# Nanobody design against a transcobalamin-like domain protein

The target is the transcobalamin-like C-terminal domain-containing protein from Paramuricea clavata.

Target sequence: MVAVSTISVSVELVFANYTNANFIPAMTLSVSEGTKAFEILEMASQQNPCYRFQFQTFSIGRFITRICCLEQDPSADFYWLLYKNGQLSHLGVDVLTPANGDTITFKYQNV

Starting nanobody (VHH), numbered sequentially rather than by an antibody scheme: QVKLEESGGGSVQAGGSLRLSCAASGHTLSVFGMGWFRQVPGKEREGVARIVLFVGRKWYADSVRDRFTISQDNAKNTVYLQMNSLKLEDTAIYYCTLIEISDNIDGKSRRVWGQGTQVTVSS

Computed backbone of the complex, before any changes:
């Protein structure tokens, strides 16, 4: 048995006001305690192609630029924002560390 | 609630420069971008420039590219629009704007507008 505790975390995508995106089911993953949101999205992408993503690295951390077929759109100010349990995260994907039973959500929305 | 205060408008001759400022106050943690729109009376507002505050990514309308520069101060609550090589067609009311993101995923985000500042370019 692994000494590190495993936890259950759900990940989902929300497409605010974007009518030509496909609906994509949420995923529930078993991960090690301490796993970051970026790693959770990475695990989801390995199991479901609809969670494939791209990112860009800045000094403050990695920033998700595309999930599935939807890339950020600077001309319309649409970006992927991160939520935990329905609350906007002010922590980036490299810092946010969900707990057992948490849901993280990537929401594509106008900023 | 977030409030916007614009300044720096006025009259200038063609070829001149102006610098607009916009200060955001209130609950600014729900703000990730700020920008400028302009409006000629009788016409629809059009986007001029926008900046994403946390990464500094910028966007400009084609009509102002290479003449206007959007920037932010280090506190991230104030943005500037440096307008160089001004033309008669740049005459408009300039509005600072942002979107206040709801903290709740099911909540509605709200676009906030400043009161506008007049820019008049004469020959």
């Amino acid at each position: 048995m692994v000494a590190v505790s495993t936890i259950s975390v759900s990940v989902e995508l929300v497409f605010a006001n974007y009518t030509n995106a496909n609906f994509i089911p949420a995923m529930t993953l078993s991960v090690s305690e301490g796993t970051k949101a970026f790693e959770i999205l990475e695990m989801a992408s390995q199991q479901n192609p609809c969670y494939r993503f791209q990112f860009q690295t800045f000094s403050i951390g990695r920033f998700i630029t595309r999930i599935c077929c939807l890339e950020q759109d600077p001309s319309a100010d649409f970006y992927w924002l991160l939520y935990k349990n329905g609350q906007l995260s002010h922590l980036g994907v490299d810092v946010l560390t969900p707990a057992n039973g948490d849901t993280i959500t990537f929401k594509y929305q106008n900023v | 609630q977030v409030k916007l205060e614009e300044s720096g408008g006025g009259s200038v001759q063609a070829g001149g420069s102006l610098r607009l400022s916009c200060a955001a106050s209130g609950h600014t943690l729900s703000v990730f971008g700020m920008g400028w729109f302009r409006q000629v009376p009788g016409k629809e507002r059009e986007g001029v420039a926008r900046i994403v505050l946390f990464v500094g990514r910028k966007w400009y309308a084609d009509s102002v590219r290479d003449r206007f520069t959007i920037s932010q101060d280090n506190a991230k609550n104030t943005v500037y629009l440096q307008m160089n090589s001004l033309k008669l067609e740049d005459t408009a009311i300039y509005y600072c704007t942002l979107i206040e993101i709801s903290d709740n995923i099911d909540g509605k985000s709200r676009r906030v507008w400043g009161q506008g500042t007049q820019v008049t370019v004469s020959s």

Every structure and every effect on binding described here comes from computation, not from an experiment.

Round 1. Asparagine in place of Arg50 and valine in place of Arg57, both in the binder's CDR2, give a large loss of predicted affinity relative to the starting design. In that design, Arg50 forms a salt bridge with target Asp77 and a hydrogen bond to the backbone of target Ser75, while Arg57 hydrogen-bonds to target Gln56. The variant cannot be placed reliably on the target. Shorter, neutral side chains probably fail to keep these polar links, though the two changes cannot be separated.

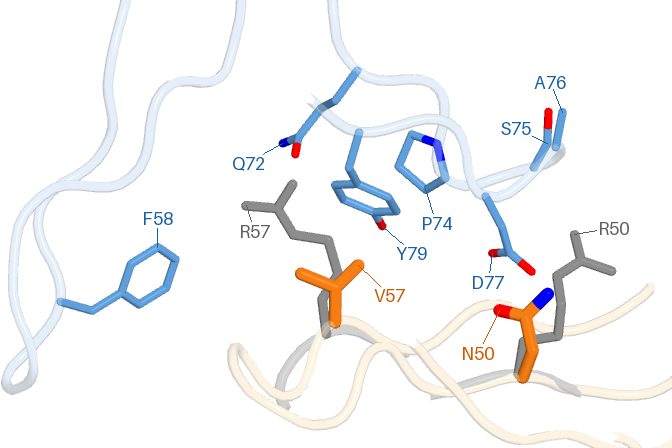
Asparagine in place of Arg50 and valine in place of Arg57, overlaid on the earlier pose near target Phe58, Ser75 and Asp77, with old side chains gray, new ones orange and target residues blue. Throughout, dashed lines are the polar contacts of just the one model drawn; the description keeps to bonds found in a majority of the models.

Round 2. With isoleucine in place of Phe32 in CDR1 and leucine in place of Val52 in CDR2, the binder shows lower predicted affinity than the starting design. Phe32 rests against target Leu81, Leu88 and Val111, whereas Ile32 only grazes Leu88 and Val111. Leu52 keeps the contact with target Tyr79 and reaches target Phe63, which binder Phe54 releases. Binder Arg50 and Val55 gain contacts too, but these apparently do not make up for the broad surface of the missing ring.

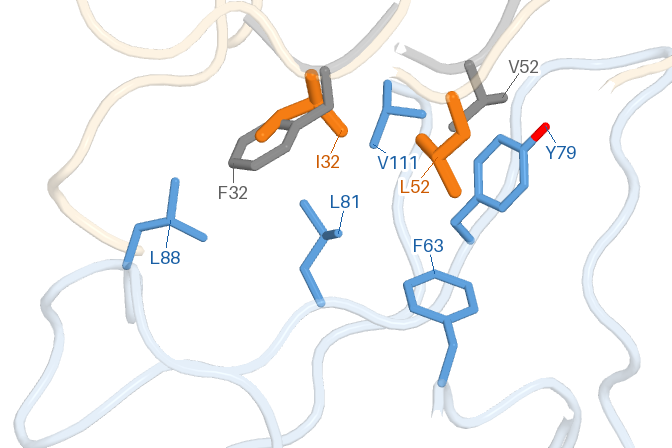
Isoleucine in place of Phe32 and leucine in place of Val52, with target Phe63, Tyr79, Leu81, Leu88 and Val111.

Round 3. The changes are histidine in place of Arg50 and leucine in place of Phe54 in CDR2, with alanine in place of Ser109 in CDR3. The computed verdict: strongly destabilizing for binding. No dependable pose emerges. Beforehand, Phe54 lies against target Phe63 and Ser109 only brushes target Gln109. Histidine is shorter than arginine and mostly uncharged, so losing the salt bridge to target Asp77 is a plausible cause.

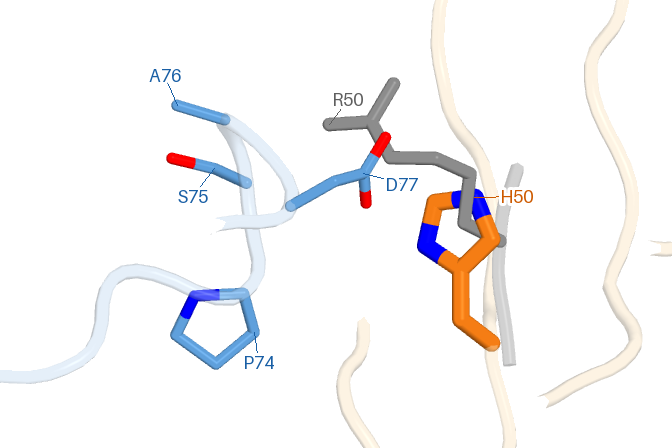
Histidine in place of Arg50, with target Pro74, Ser75, Ala76 and Asp77.

Round 4. Carrying asparagine in place of Val52, isoleucine in place of Phe54 and glutamate in place of Ile105, the binder is severely impaired in modelled binding. Ile105, in CDR3, nestles among target Tyr83, Gly86, Thr105 and Lys107, with its backbone hydrogen-bonded to Gly86 and Lys107. The variant has no trustworthy pose. Burying a charge here, or an amide where Val52 meets target Tyr79, may be costly because both groups must shed water.

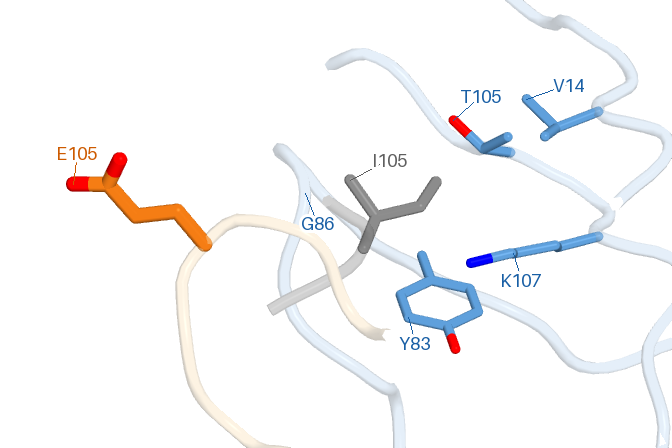
Glutamate in place of Ile105, overlaid on the earlier pose near target Tyr83, Gly86, Thr105 and Lys107.

Round 5. Given histidine in place of Arg57 and asparagine in place of Ser109, the variant is expected to surpass the starting design in binding. His57 trades the hydrogen bond with target Gln56 for one with Gln72 and lays its ring against target Phe58. Asn109 turns a faint contact with target Gln109 into a hydrogen bond. Binder Phe32 also shifts from target Leu88 to Phe63 and Tyr79, while binder Phe54 leaves Phe63. Either change could account for the gain, and both are carried forward as the best design so far.

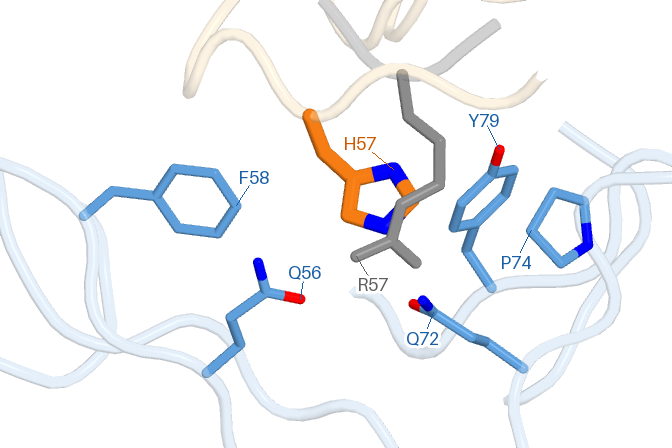
Histidine in place of Arg57, with target Gln56, Phe58 and Gln72.

Round 6. Methionine in place of Phe32, with phenylalanine in place of Arg111 in CDR3, leads to a large loss of predicted affinity against the best design so far. Met32 holds target Leu81 and Val111 but gives up the aromatic Phe63 and Tyr79. Arg111 forms a salt bridge with target Asp77, whereas Phe111 finds no lasting partner. Binder His57 also loses target Phe58 and Gln72, and binder Trp59 loses target Pro74, suggesting that the disturbance spreads into CDR2.

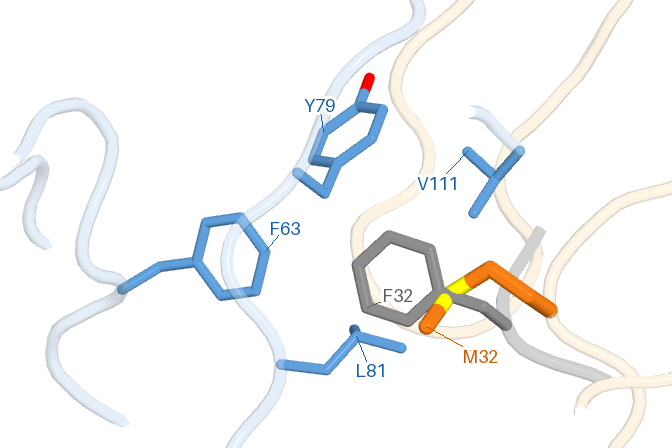
Methionine in place of Phe32, with target Phe63, Tyr79, Leu81 and Val111.

Round 7. Compared with the best design so far, the binder with tyrosine in place of Leu29 in CDR1, asparagine in place of Ile105 and histidine in place of Arg111 shows a steep drop in predicted affinity. Its position on the target is uncertain. Leu29 only skims target His90 beforehand, so the likelier causes are a polar amide in the snug Ile105 site and the removal of positive charge beside target Asp77.

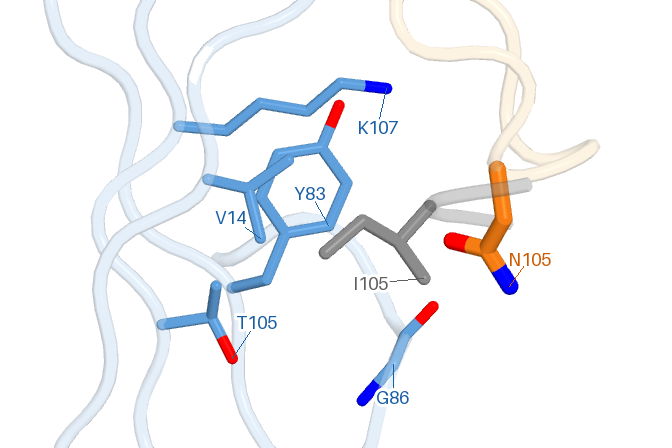
Asparagine in place of Ile105, overlaid on the earlier pose near target Tyr83, Gly86, Thr105 and Lys107.

Round 8. This variant has glutamate in place of Arg50 and isoleucine in place of Val55, both in CDR2. The predicted verdict: strongly destabilizing for binding. Glu50 puts a negative charge near target Asp77, where arginine makes a salt bridge. Ile55 covers target Phe58, Ile60 and Phe63 just as valine does. Other contacts come and go, including a new hydrogen bond from binder Asp103 to target His90, but charge repulsion is the most natural explanation.

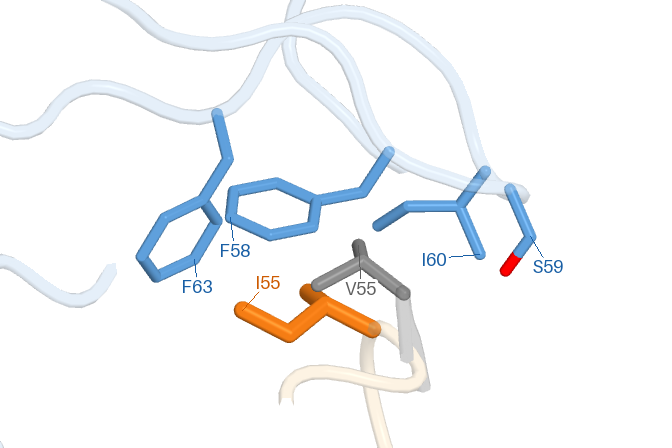
Isoleucine in place of Val55, with target Phe58, Ile60 and Phe63.

Round 9. Carrying tyrosine in place of Leu29, alanine in place of Asn104 in CDR3 and proline in place of Arg111, the binder is greatly impaired in predicted binding. It settles into no reliable pose. Leu29 and Asn104 make only glancing contacts beforehand, the latter with target Tyr83 and Gly86. Proline cannot pair with target Asp77 and also restricts the backbone, so it may matter most.

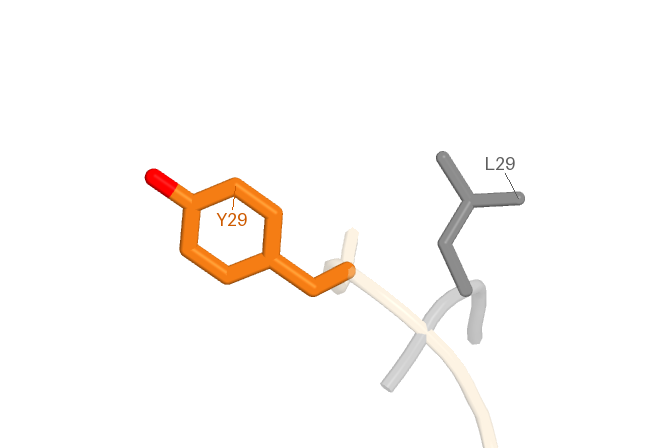
Tyrosine in place of Leu29, overlaid on the earlier pose, with no target residue near enough to draw.

Round 10. Given leucine in place of Ile105 as its only change, the variant is expected to fall short of the best design so far in binding. Leu105 meets the same target residues, Tyr83, Gly86, Thr105 and Lys107, and keeps the backbone hydrogen bonds, so the contacts do not explain the loss. Isoleucine branches next to the backbone, which may better suit the site's shape or an extended loop conformation.

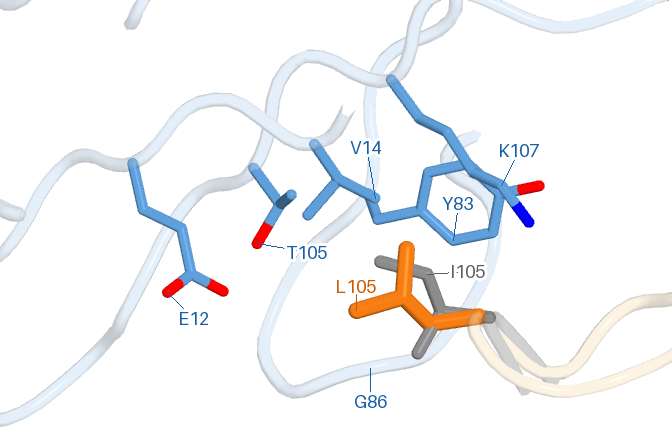
Leucine in place of Ile105, with target Val14, Tyr83, Gly86, Thr105 and Lys107.

Round 11. Threonine in place of Phe54, asparagine in place of Trp59 and tyrosine in place of Asn104 produce a large loss of computed affinity. In the best design so far, Trp59 in CDR2 lies over target Pro74 and Ser75, while Phe54 and Asn104 hardly reach the target. The variant's contacts cannot be assigned with confidence. Aromatic rings pack well against proline, so removing the indole is a reasonable suspect, though it is not tested alone.

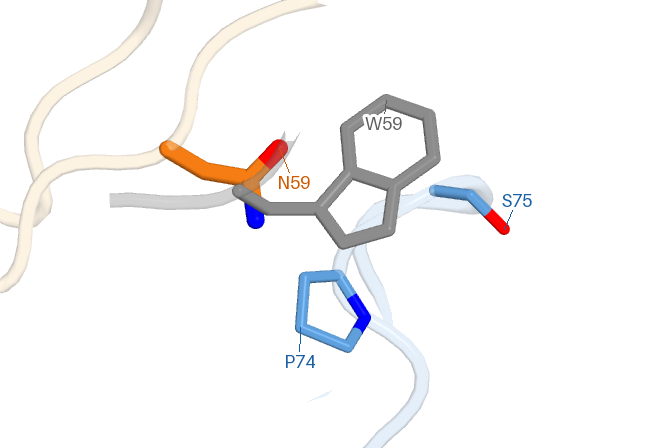
Asparagine in place of Trp59, with target Pro74 and Ser75.

Round 12. With glutamate in place of Gly56 in CDR2, plus glycine in place of Ser102 and glutamate in place of Asp103 in CDR3, the binder shows far lower predicted affinity than the best design so far. No convincing pose is found. Beforehand, Gly56 brushes target Phe58, Ser102 brushes target Tyr83 and Leu88, and Asp103 shares a backbone hydrogen bond with Leu88. Glutamate could make that bond too, so the contacts offer no clear cause. Removing one glycine and adding another may reshape the loops.

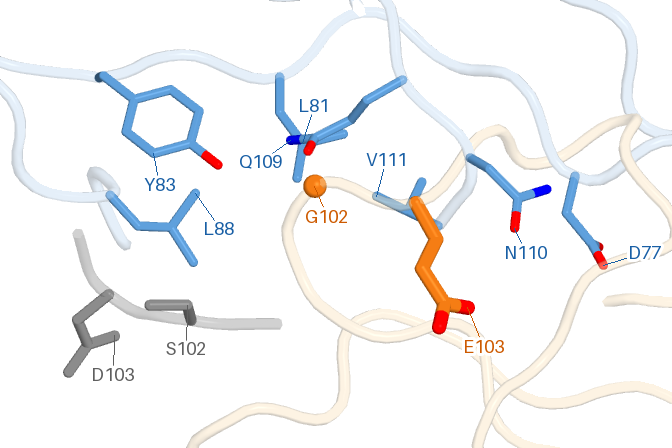
Glutamate in place of Asp103 and glycine in place of Ser102, overlaid on the earlier pose near target Leu81, Tyr83 and Leu88.

Round 13. The changes, all in CDR3, are histidine in place of Ile99, leucine in place of Ile105 and isoleucine in place of Arg111. The modelled verdict: strongly destabilizing for binding. The complex is too uncertain to inspect. Leu105 is already unfavorable alone, Ile111 cannot form a salt bridge with target Asp77, and His99 brings a polar ring to where isoleucine meets target Asn110 and Val111. All three may contribute.

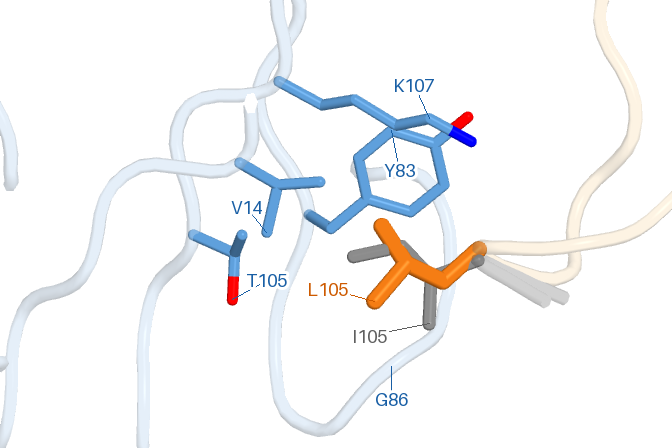
Leucine in place of Ile105, with target Tyr83, Gly86, Thr105 and Lys107.

Round 14. Carrying leucine in place of His57, the binder is improved in predicted binding over the best design so far. Leu57 stays against target Phe58 but gives up the hydrogen bond to target Gln72. Binder Phe32 loses target Phe63, and binder Ile99 loses target Asn110, so added contacts do not explain the gain. A nonpolar side chain may simply be easier to bury beside Phe58. Leu57 is carried forward with Asn109.

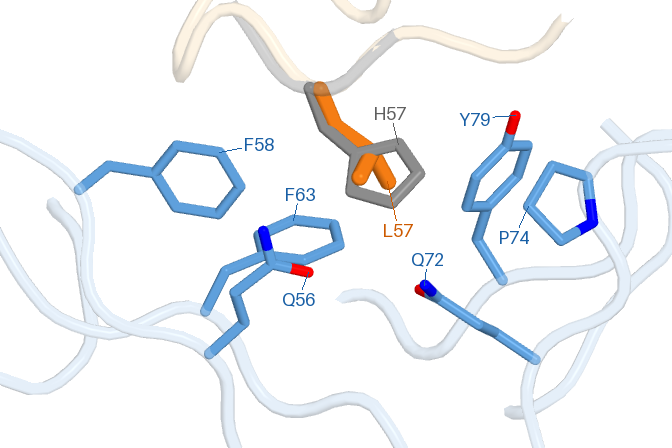
Leucine in place of His57, with target Phe58, Phe63, Gln72 and Tyr79.

Round 15. Given glycine in place of Phe54 and aspartate in place of Asn104, the variant is expected to bind less well than the best design so far. Phe54 now leans on target Ile60, which Gly54 scarcely reaches. Asp104 keeps light contact with target Tyr83 and Gly86 but not Gln87. Reduced packing, a more flexible CDR2 or the new charge could each be responsible.

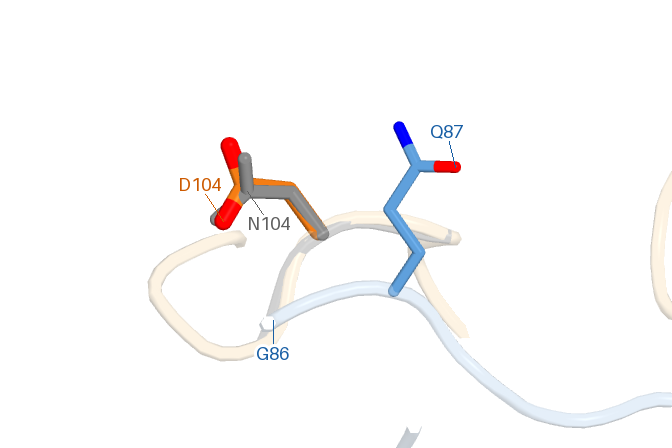
Aspartate in place of Asn104, with target Gly86 and Gln87.

Round 16. Leucine in place of Val55 and valine in place of Leu57 bring a large loss of predicted affinity. Binder position 55 still touches target Phe58, Ile60 and Phe63, and position 57 still touches Phe58, leaving the result unexplained by contacts. Since the swap preserves composition, it suggests that side-chain length and branching at each position matter as well as hydrophobicity.

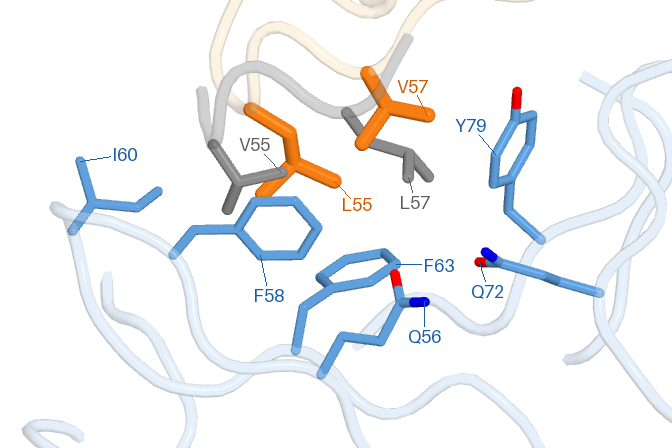
Leucine in place of Val55 and valine in place of Leu57, with target Phe58, Ile60 and Phe63.

Round 17. Compared with the best design so far, the binder with asparagine in place of Ser30 in CDR1, alanine in place of Phe54 and valine in place of Ile99 shows a gain in predicted affinity. Asn30 keeps the hydrogen bond to target His90, and neighboring binder Leu29 now packs against that histidine. Ala54 only grazes target Ile60. Val99 keeps target Val111 but withdraws from target Asp77. A closer CDR1 fit, or less nonpolar bulk beside Asp77, may outweigh the lost packing, but no single change can be credited. All three are kept.

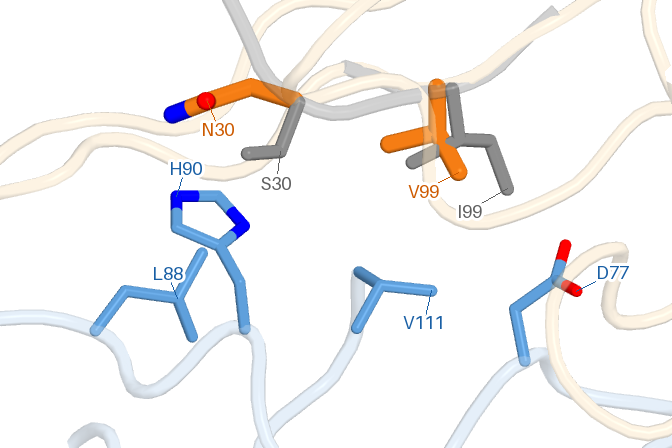
Asparagine in place of Ser30 and valine in place of Ile99, with target Asp77, Leu88, His90 and Val111.

The round 17 variant is the best design overall. It differs from the start by Asn30, Ala54, Leu57, Val99 and Asn109, has a confidently modelled interface, and is predicted to bind far better than the starting nanobody.

Final sequence: QVKLEESGGGSVQAGGSLRLSCAASGHTLNVFGMGWFRQVPGKEREGVARIVLAVGLKWYADSVRDRFTISQDNAKNTVYLQMNSLKLEDTAIYYCTLVEISDNIDGKNRRVWGQGTQVTVSS

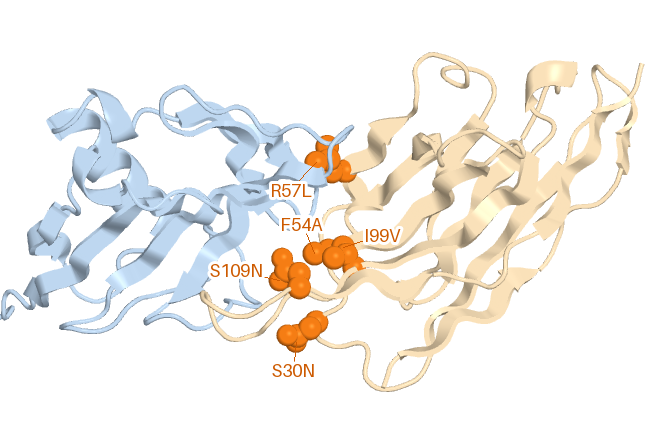
The whole final complex, with the target pale blue, the binder pale orange and side chains that differ from the start as orange spheres.

Against this target, the predictions favor arginine at binder positions 50 and 111, both paired with target Asp77. Every variant replacing either fares far worse, although always alongside other changes. They also favor closely fitted hydrophobic side chains: Val52, Val55 and Leu57 over the patch formed by target Phe58, Ile60, Phe63 and Tyr79, and Ile105 beside target Tyr83. Single changes support leucine over histidine at 57 and isoleucine over leucine at 105. Combined changes point to aromatic rings at 32, against target Tyr79, Leu81 and Val111, and at 59, over target Pro74.

In the favored design, binder Val99 and Ile101 add packing on target Val111, and the CDR3 backbone hydrogen-bonds to target Gly86 and Leu88. Binder Asn30 and Asn109 supply hydrogen bonds to target His90 and Gln109, and position 54 can do without a ring. The predictions argue against negative charge near target Asp77, polar side chains at binder position 105, and assuming that valine, leucine and isoleucine are interchangeable.